# Fitting a minibinder to a DsrE family protein

This site on a DsrE family protein from Ferroplasma sp. poses a mixed chemical problem. Tyrosine, proline and leucine offer nonpolar surface, but they lie among acidic side chains and backbone groups that are costly to take out of water without a polar partner. A binder has to accommodate both.

Target sequence: MGSEDYLITLISGNDSTRVDEATIVATGLAEKMGATSVTLLFIGSSIETLNKYDPRSLIISTKIEELKKAKIKIMACPVAMEYYHITESDLLYYDCDKIPGGKVIADANKAGHTILTF

Starting binder, 68 residues: NLARLMYQAAGIADSVMPIPDAGERRRRFEQGLADVRRSDLSEADKAFVIEHARGYFNIQLRRLEAAQ

Predicted complex (target, then binder):
Amino acid sequence: MGSEDYLITLISGNDSTRVDEATIVATGLAEKMGATSVTLLFIGSSIETLNKYDPRSLIISTKIEELKKAKIKIMACPVAMEYYHITESDLLYYDCDKIPGGKVIADANKAGHTILTF
Amino acid sequence: NLARLMYQAAGIADSVMPIPDAGERRRRFEQGLADVRRSDLSEADKAFVIEHARGYFNIQLRRLEAAQ
Repeated sequence: MGSEDYLITLISGNDSTRVDEATIVATGLAEKMGATSVTLLFIGSSIETLNKYDPRSLIISTKIEELKKAKIKIMACPVAMEYYHITESDLLYYDCDKIPGGKVIADANKAGHTILTF
Repeated sequence: NLARLMYQAAGIADSVMPIPDAGERRRRFEQGLADVRRSDLSEADKAFVIEHARGYFNIQLRRLEAAQ
């Protein structure tokens, strides 16, 4: 019995290709593969790609409408935000859920969700 | 064009971060913003660069202060 719920974790913000690939996989799962839910979780330095003032955020910012249309959930790790001194008002998705990444992963694992890491 | 404006904004902030004196650092930063205001960019592009430079500067300043 397979899971139709996906958690896609992004760890590093240093490789724009990985960030781009994660959004492509997320969109494909949500729109083409019939996933029940797809979540993009930003932990570690990937949080800098959600910082609207950081040029690294261009990948996500140009895809915001596409991600919203696909109903992909964005989650930002507040521990990563604190480490990088990024506030809620700095985020592209000021409206996203902010739950510690470890808890998000543990809950997804307990629920039997498929967890992918980029 | 958007990427250029964001890198321009980040560059203004990054260029002043090595200045050890906080007052001089902010004065030089404000001078960078004044240069943008006097440039031949469109008014929309000026506003964009100034807003993003301030945001980026504030983040970098928080990081600098935390390291002290």

Helix 1 of the binder lies against the target's Pro55 and Leu58, while helix 3 runs past the target's Tyr53 toward Glu48, His85 and Asp90. All structures and binding effects here are computed predictions, not experimental findings.

Each variant mutates the baseline, the best binder so far, and replaces it only if predicted to be better.

## The target's Pro55 patch and Glu48 flank

Variant 1 puts leucine in place of Ala10 (helix 1) and arginine in place of His52 (helix 3). The original residues rest on target Pro55 and Tyr53, respectively. Do you expect affinity to go up or down?

Result: Neither, it seems; predicted binding is about level. Both contacts persist, Arg52 hydrogen-bonds to the backbone of target Lys52, and binder Glu51 gains a hydrogen bond to target Tyr53. These bonds may only repay the cost of displacing water.

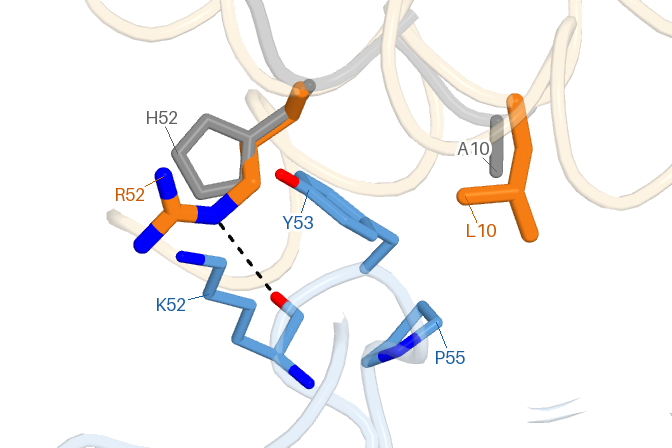
Leucine in place of Ala10 and arginine in place of His52 near target Lys52, Tyr53 and Pro55, with old side chains gray, new ones orange and target residues blue. Here and below, any dashes link polar atoms that lie close in one sampled model; only those that persist from model to model count as bonds in the text.

Variant 2 has isoleucine in place of Arg63. This helix 3 arginine forms a salt bridge with target Glu48, hydrogen-bonds to the Tyr84 backbone and lies against Tyr84 and His85. Is the mutation enhancing, neutral or detrimental?

Result: Strongly detrimental, by prediction. The binder can no longer be placed reliably on the target. A likely reason is that isoleucine offers neither the charge nor the hydrogen-bond donors of arginine.

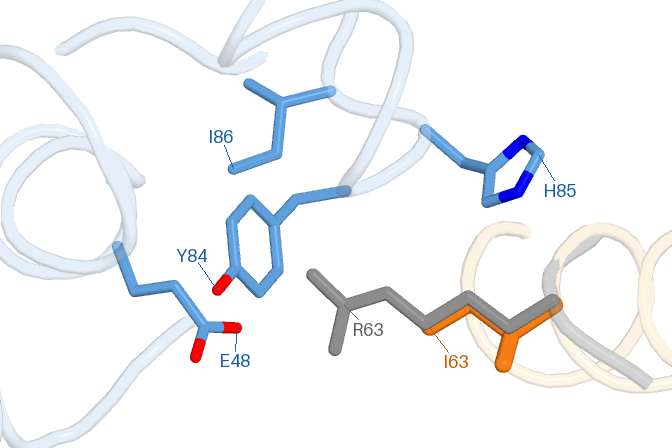
Isoleucine in place of Arg63, overlaid on the baseline pose near target Glu48, Tyr84 and His85.

Variant 3 tries glutamine in place of Arg63, the partner of target Glu48. True or false: this would boost affinity?

Result: False; predicted affinity falls steeply, with no dependable binding geometry. Glutamine can donate hydrogen bonds but is shorter and uncharged, so polarity alone appears insufficient.

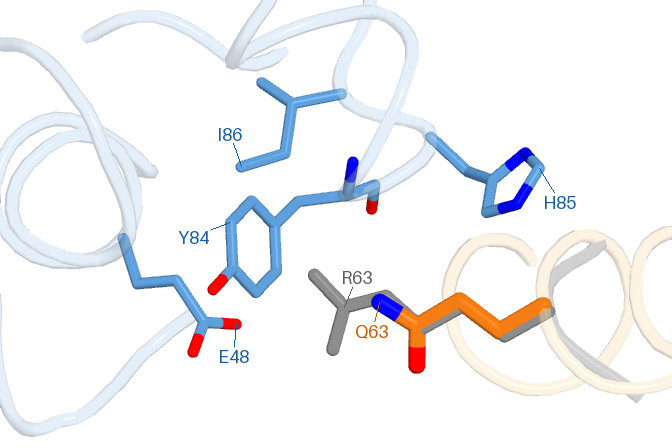
Glutamine in place of Arg63, overlaid on the baseline pose near target Glu48, Tyr84 and His85.

Variant 4 puts glutamine in place of Met6 and phenylalanine in place of Tyr7 on helix 1. Both original residues touch target Pro55, and the methionine also meets Leu58. Does the pair hurt or help binding?

Result: It hurts predicted binding. Those contacts survive, and Gln6 even hydrogen-bonds to the backbone of target Lys52 and Asp54. An amide may suit this nonpolar patch less well than methionine, though the two mutations are not separated.

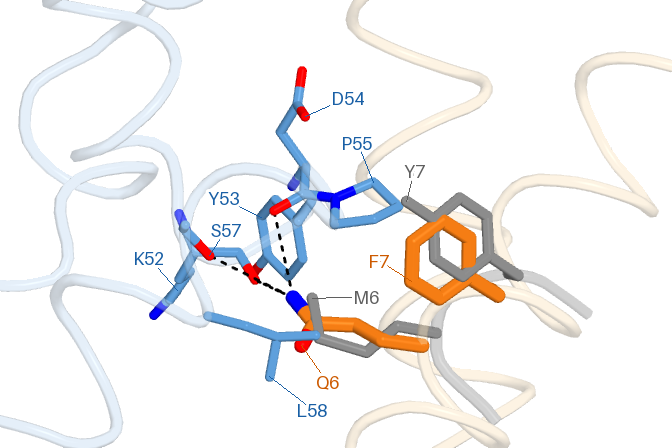
Glutamine in place of Met6 and phenylalanine in place of Tyr7 near target Lys52, Asp54, Pro55 and Leu58.

## Binder helix 3 and the margins of the interface

Variant 5 has glutamate in place of Gly55, a helix 3 residue that only grazes target Tyr53. Is this harmful or helpful to the complex?

Result: Very harmful in the prediction, which yields no trustworthy arrangement of the pair. There may be little room for a side chain here, and target Asp90 could repel the added acid.

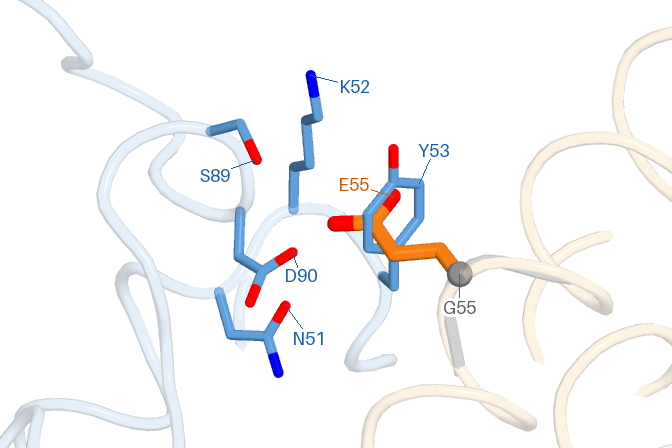
Glutamate in place of Gly55, overlaid on the baseline pose near target Asn51, Tyr53 and Asp90.

Variant 6 puts lysine in place of Glu51, which brushes target Tyr53, and aspartate in place of Ala66, which sits against target His85. Would this helix 3 variant outcompete the baseline?

Result: No, it is predicted to lose by a wide margin, and its placement is uncertain. Either the charge reversal or the new charge at a small nonpolar contact could be responsible.

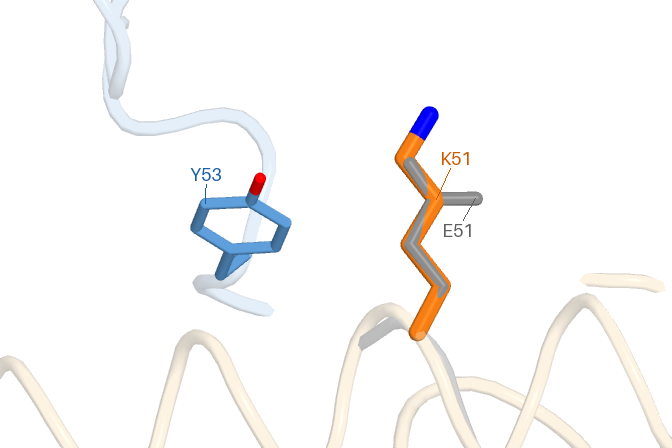
Lysine in place of Glu51, overlaid on the baseline pose beside target Tyr53.

Variant 7 combines valine in place of Tyr56, which lies on target Tyr53 and Asp54, with glutamate in place of Arg63, the partner of target Glu48. In your opinion, does affinity move up or down?

Result: Far down, as modelled, with no reliable docking. Glutamate probably repels target Glu48, but this variant cannot apportion the loss between its mutations.

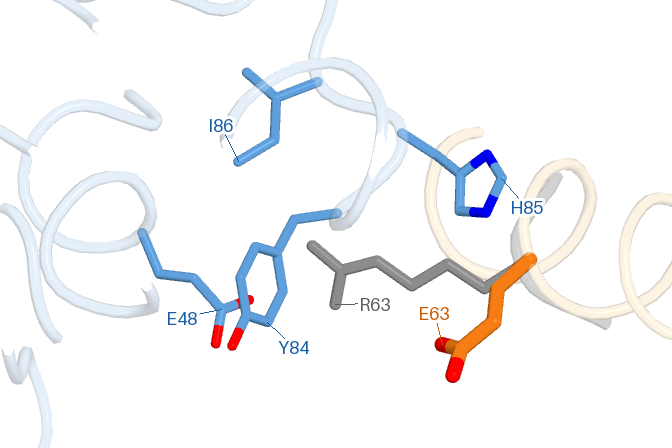
Glutamate in place of Arg63, overlaid on the baseline pose near target Glu48, Tyr84 and His85.

Variant 8, still built on the starting binder, has valine in place of Ile59, which presses on target Tyr53 and Asp90 from helix 3. True or false: this would raise affinity?

Result: True, predicted affinity rises, and Val59 enters the baseline. The smaller residue only skims target Asn51, Tyr84, His85 and Asp90. It may let the helix settle more comfortably, but the contacts do not explain the gain.

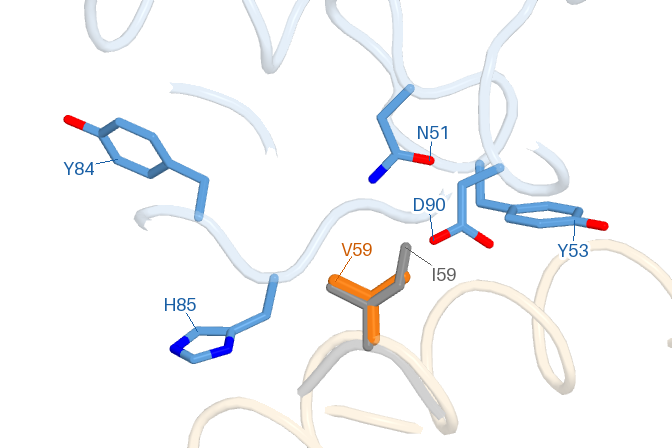
Valine in place of Ile59 among target Asn51, Tyr53, Tyr84, His85 and Asp90.

Variant 9 puts valine in place of Ala13, a helix 1 residue with no lasting target contact. Would you say this hurts or helps?

Result: It hurts computed binding. Valine makes no consistent contact either, so the interface offers no explanation. Its branched side chain may destabilize the helix or crowd the binder's own fold.

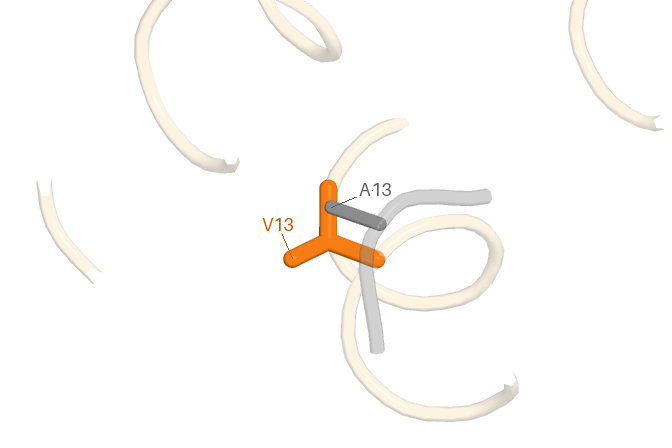
Valine in place of Ala13, with no target residue close enough to draw.

Variant 10 carries glutamate in place of Arg63 as its only mutation, at the position facing target Glu48, Tyr84 and His85. Is that harmful or helpful?

Result: Severely harmful to the modelled complex, whose geometry becomes uncertain. This mutation is therefore damaging even with binder Tyr56 intact, plausibly because like charges replace a salt bridge.

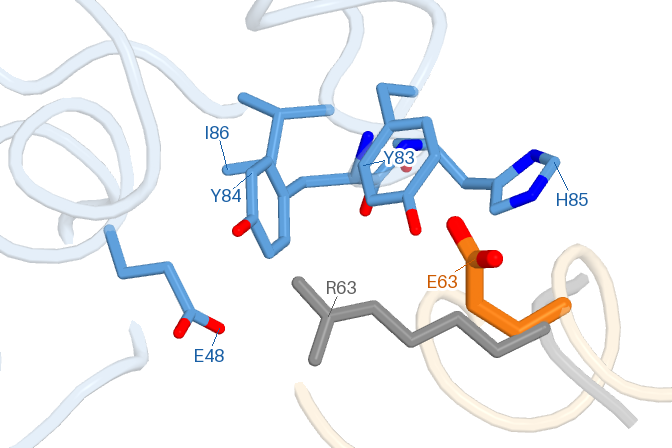
Glutamate in place of Arg63, overlaid on the baseline pose near target Glu48, Tyr83, Tyr84 and His85.

## Around the target's Tyr53 loop

Variant 11 puts aspartate in place of Glu51 and phenylalanine in place of His52. On helix 3, the glutamate just reaches target Tyr53 and the histidine leans on it. Would this variant outcompete the baseline?

Result: Yes, it is predicted to, and both mutations are carried forward. Asp51 remains marginal, while Phe52 spreads across target Tyr53, Asp54 and Pro55. Binder Met6 and Tyr56 lose their packing against Tyr53. The phenyl ring's broader coverage could explain the gain, but neither mutation is tested alone.

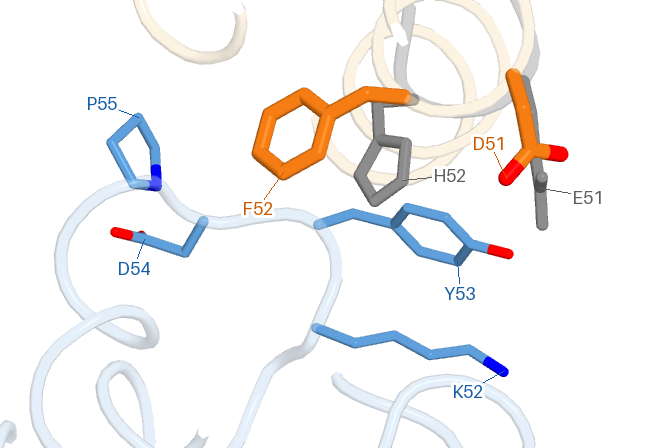
Aspartate in place of Glu51 and phenylalanine in place of His52 near target Tyr53, Asp54 and Pro55.

Variant 12 restores isoleucine in place of Val59, which has only light contact with target Asn51, Tyr84, His85 and Asp90. Do you think this pushes affinity up or down?

Result: Neither direction, by prediction, so Val59 stays. Isoleucine again meets target Tyr53 and Asp90. Valine's earlier advantage does not reappear, suggesting that it depends on the surrounding residues.

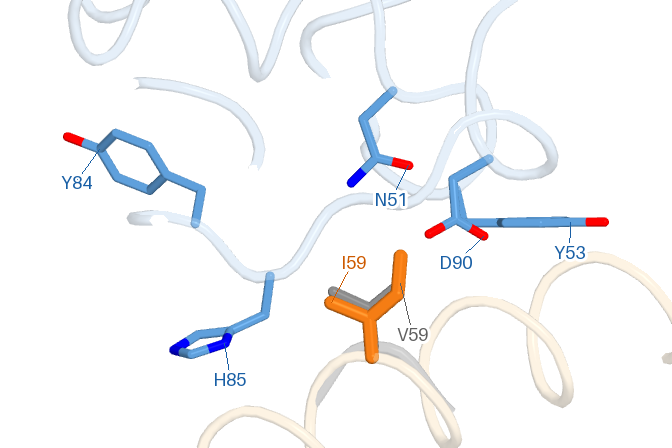
Isoleucine in place of Val59 among target Asn51, Tyr53, Tyr84, His85 and Asp90.

Variant 13 has arginine in place of Tyr56, a helix 3 residue now only glancing off target Tyr53 and Pro55. How would you classify the effect: enhancing, neutral or detrimental?

Result: Enhancing for predicted affinity, and Arg56 joins the baseline. It lies along target Tyr53, hydrogen-bonds to that residue's backbone and forms a salt bridge with Asp54. Binder Ala10 also gains contact with target Pro55, and Phe52 with target Lys52. Arginine seems to fit because its stem covers the ring while its charged tip serves the polar groups.

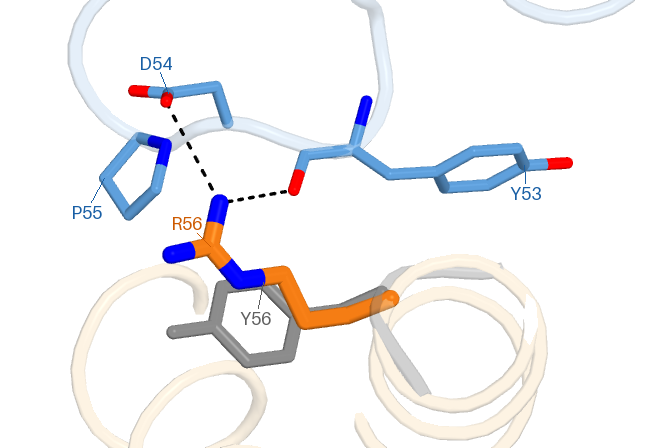
Arginine in place of Tyr56 beside target Tyr53, Asp54 and Pro55.

Variant 14 puts isoleucine in place of Phe52, which covers the target from Lys52 through Pro55. True or false: this would boost affinity?

Result: False; predicted affinity stays about level, and Phe52 is kept. Isoleucine touches only target Tyr53. Nonpolar contact with that ring may therefore matter more than phenylalanine's wider reach.

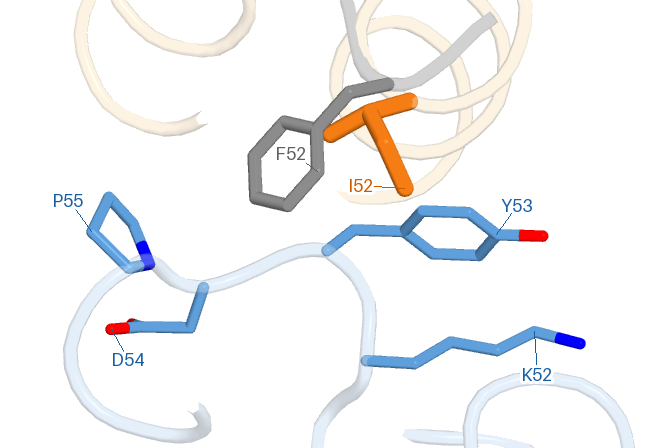
Isoleucine in place of Phe52 near target Lys52, Tyr53, Asp54 and Pro55.

Variant 15 has valine in place of Ala10, which touches target Pro55, and valine in place of Arg56, which bonds to target Tyr53 and Asp54. Does the pair hurt or help?

Result: It hurts, according to the prediction. Val10 still meets target Pro55 and Val56 still meets Tyr53, but the salt bridge and backbone hydrogen bond disappear. Their loss is the likelier cause, since variant 1 tolerates leucine at position 10, although Val10 may contribute.

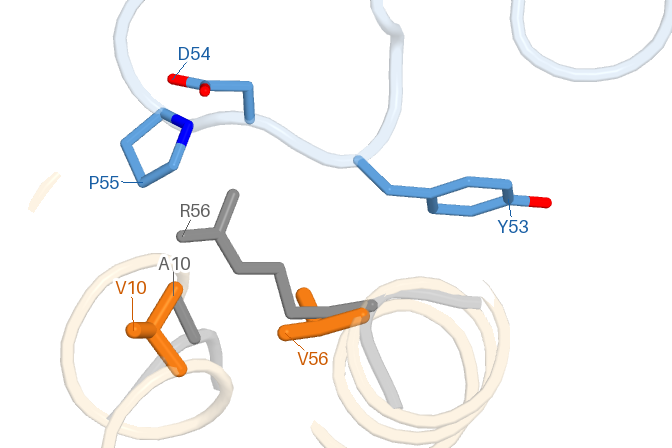
Valine in place of both Ala10 and Arg56 near target Tyr53, Asp54 and Pro55.

## The flanks at target His85 and Pro55

Variant 16 puts asparagine in place of Arg63, which engages target Glu48, the Tyr84 backbone and His85. Is this harmful or helpful to the complex?

Result: Harmful, with a large predicted loss. The old contacts vanish, and Asn63 instead hydrogen-bonds to the target's own Arg56, suggesting that the binder has shifted. A short, neutral amide apparently cannot hold helix 3 in its former position.

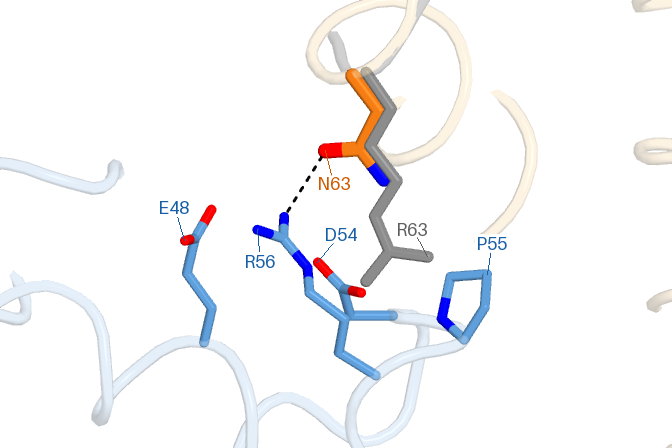
Asparagine in place of Arg63, with the baseline binder overlaid on the new pose near target Glu48, Asp54, Pro55 and Arg56.

Variant 17 has lysine in place of Arg62, a helix 3 residue that pairs with target Asp90 and hydrogen-bonds to the His85 backbone. Would it outcompete the baseline?

Result: No, it is expected to lose. Lysine keeps the salt bridge but drops the backbone bond. Arginine's broad guanidinium group probably spans the two partners better than a single amine can.

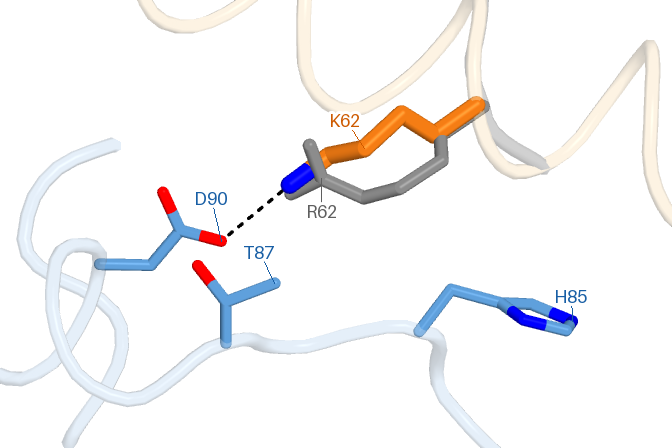
Lysine in place of Arg62 near target His85, Thr87 and Asp90.

Variant 18 puts isoleucine in place of Tyr7, which rests on target Pro55 from helix 1. What is your view: does affinity go up or down?

Result: Neither, it seems; modelled binding is similar, and Tyr7 stays. Isoleucine preserves the proline contact, so an aromatic ring appears optional. This also hints that the loss in variant 4 comes from position 6.

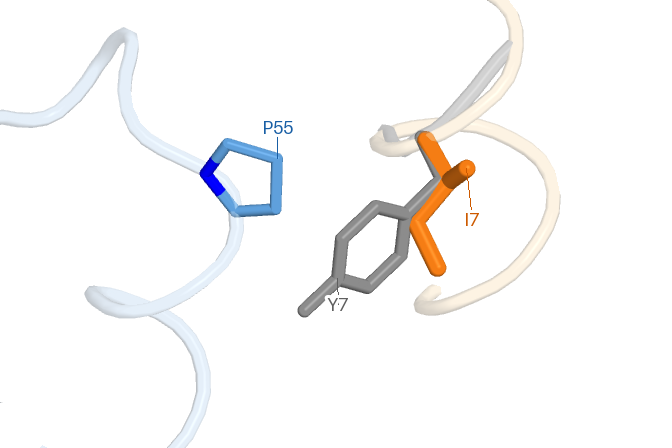
Isoleucine in place of Tyr7 beside target Pro55.

## The whole interface

The best design is variant 13, predicted to bind far better than the start. It carries aspartate in place of Glu51, phenylalanine in place of His52, arginine in place of Tyr56 and valine in place of Ile59. Its interface is modelled with confidence, with Val59 now resting on target Tyr53.

Final binder: NLARLMYQAAGIADSVMPIPDAGERRRRFEQGLADVRRSDLSEADKAFVIDFARGRFNVQLRRLEAAQ

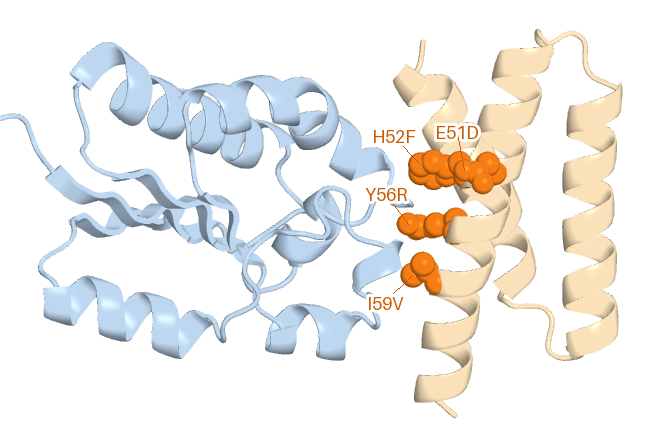
The final complex, with the target pale blue, the binder pale orange and side chains that differ from the start as orange spheres.

The predictions favor helix 3 arginines that each join a target acid to nearby target backbone: Arg56 at Asp54 and Tyr53, Arg62 at Asp90 and His85, and Arg63 at Glu48 and Tyr84. Every replacement tried at 63 brings a large predicted loss, and even lysine falls short at 62.

They also favor nonpolar cover for target Tyr53, Pro55 and Leu58, with more freedom of shape. On the binder, phenylalanine or isoleucine serves at 52, tyrosine or isoleucine at 7, and valine does at least as well as isoleucine at 59. Leu2, Met6 and Ala10 complete this face.

The predictions argue against glutamate at binder position 55 and valine at 13. Glutamine at 6, lysine at 51, valine at 10 or 56 and aspartate at 66 also deserve caution, although each appears only alongside another mutation.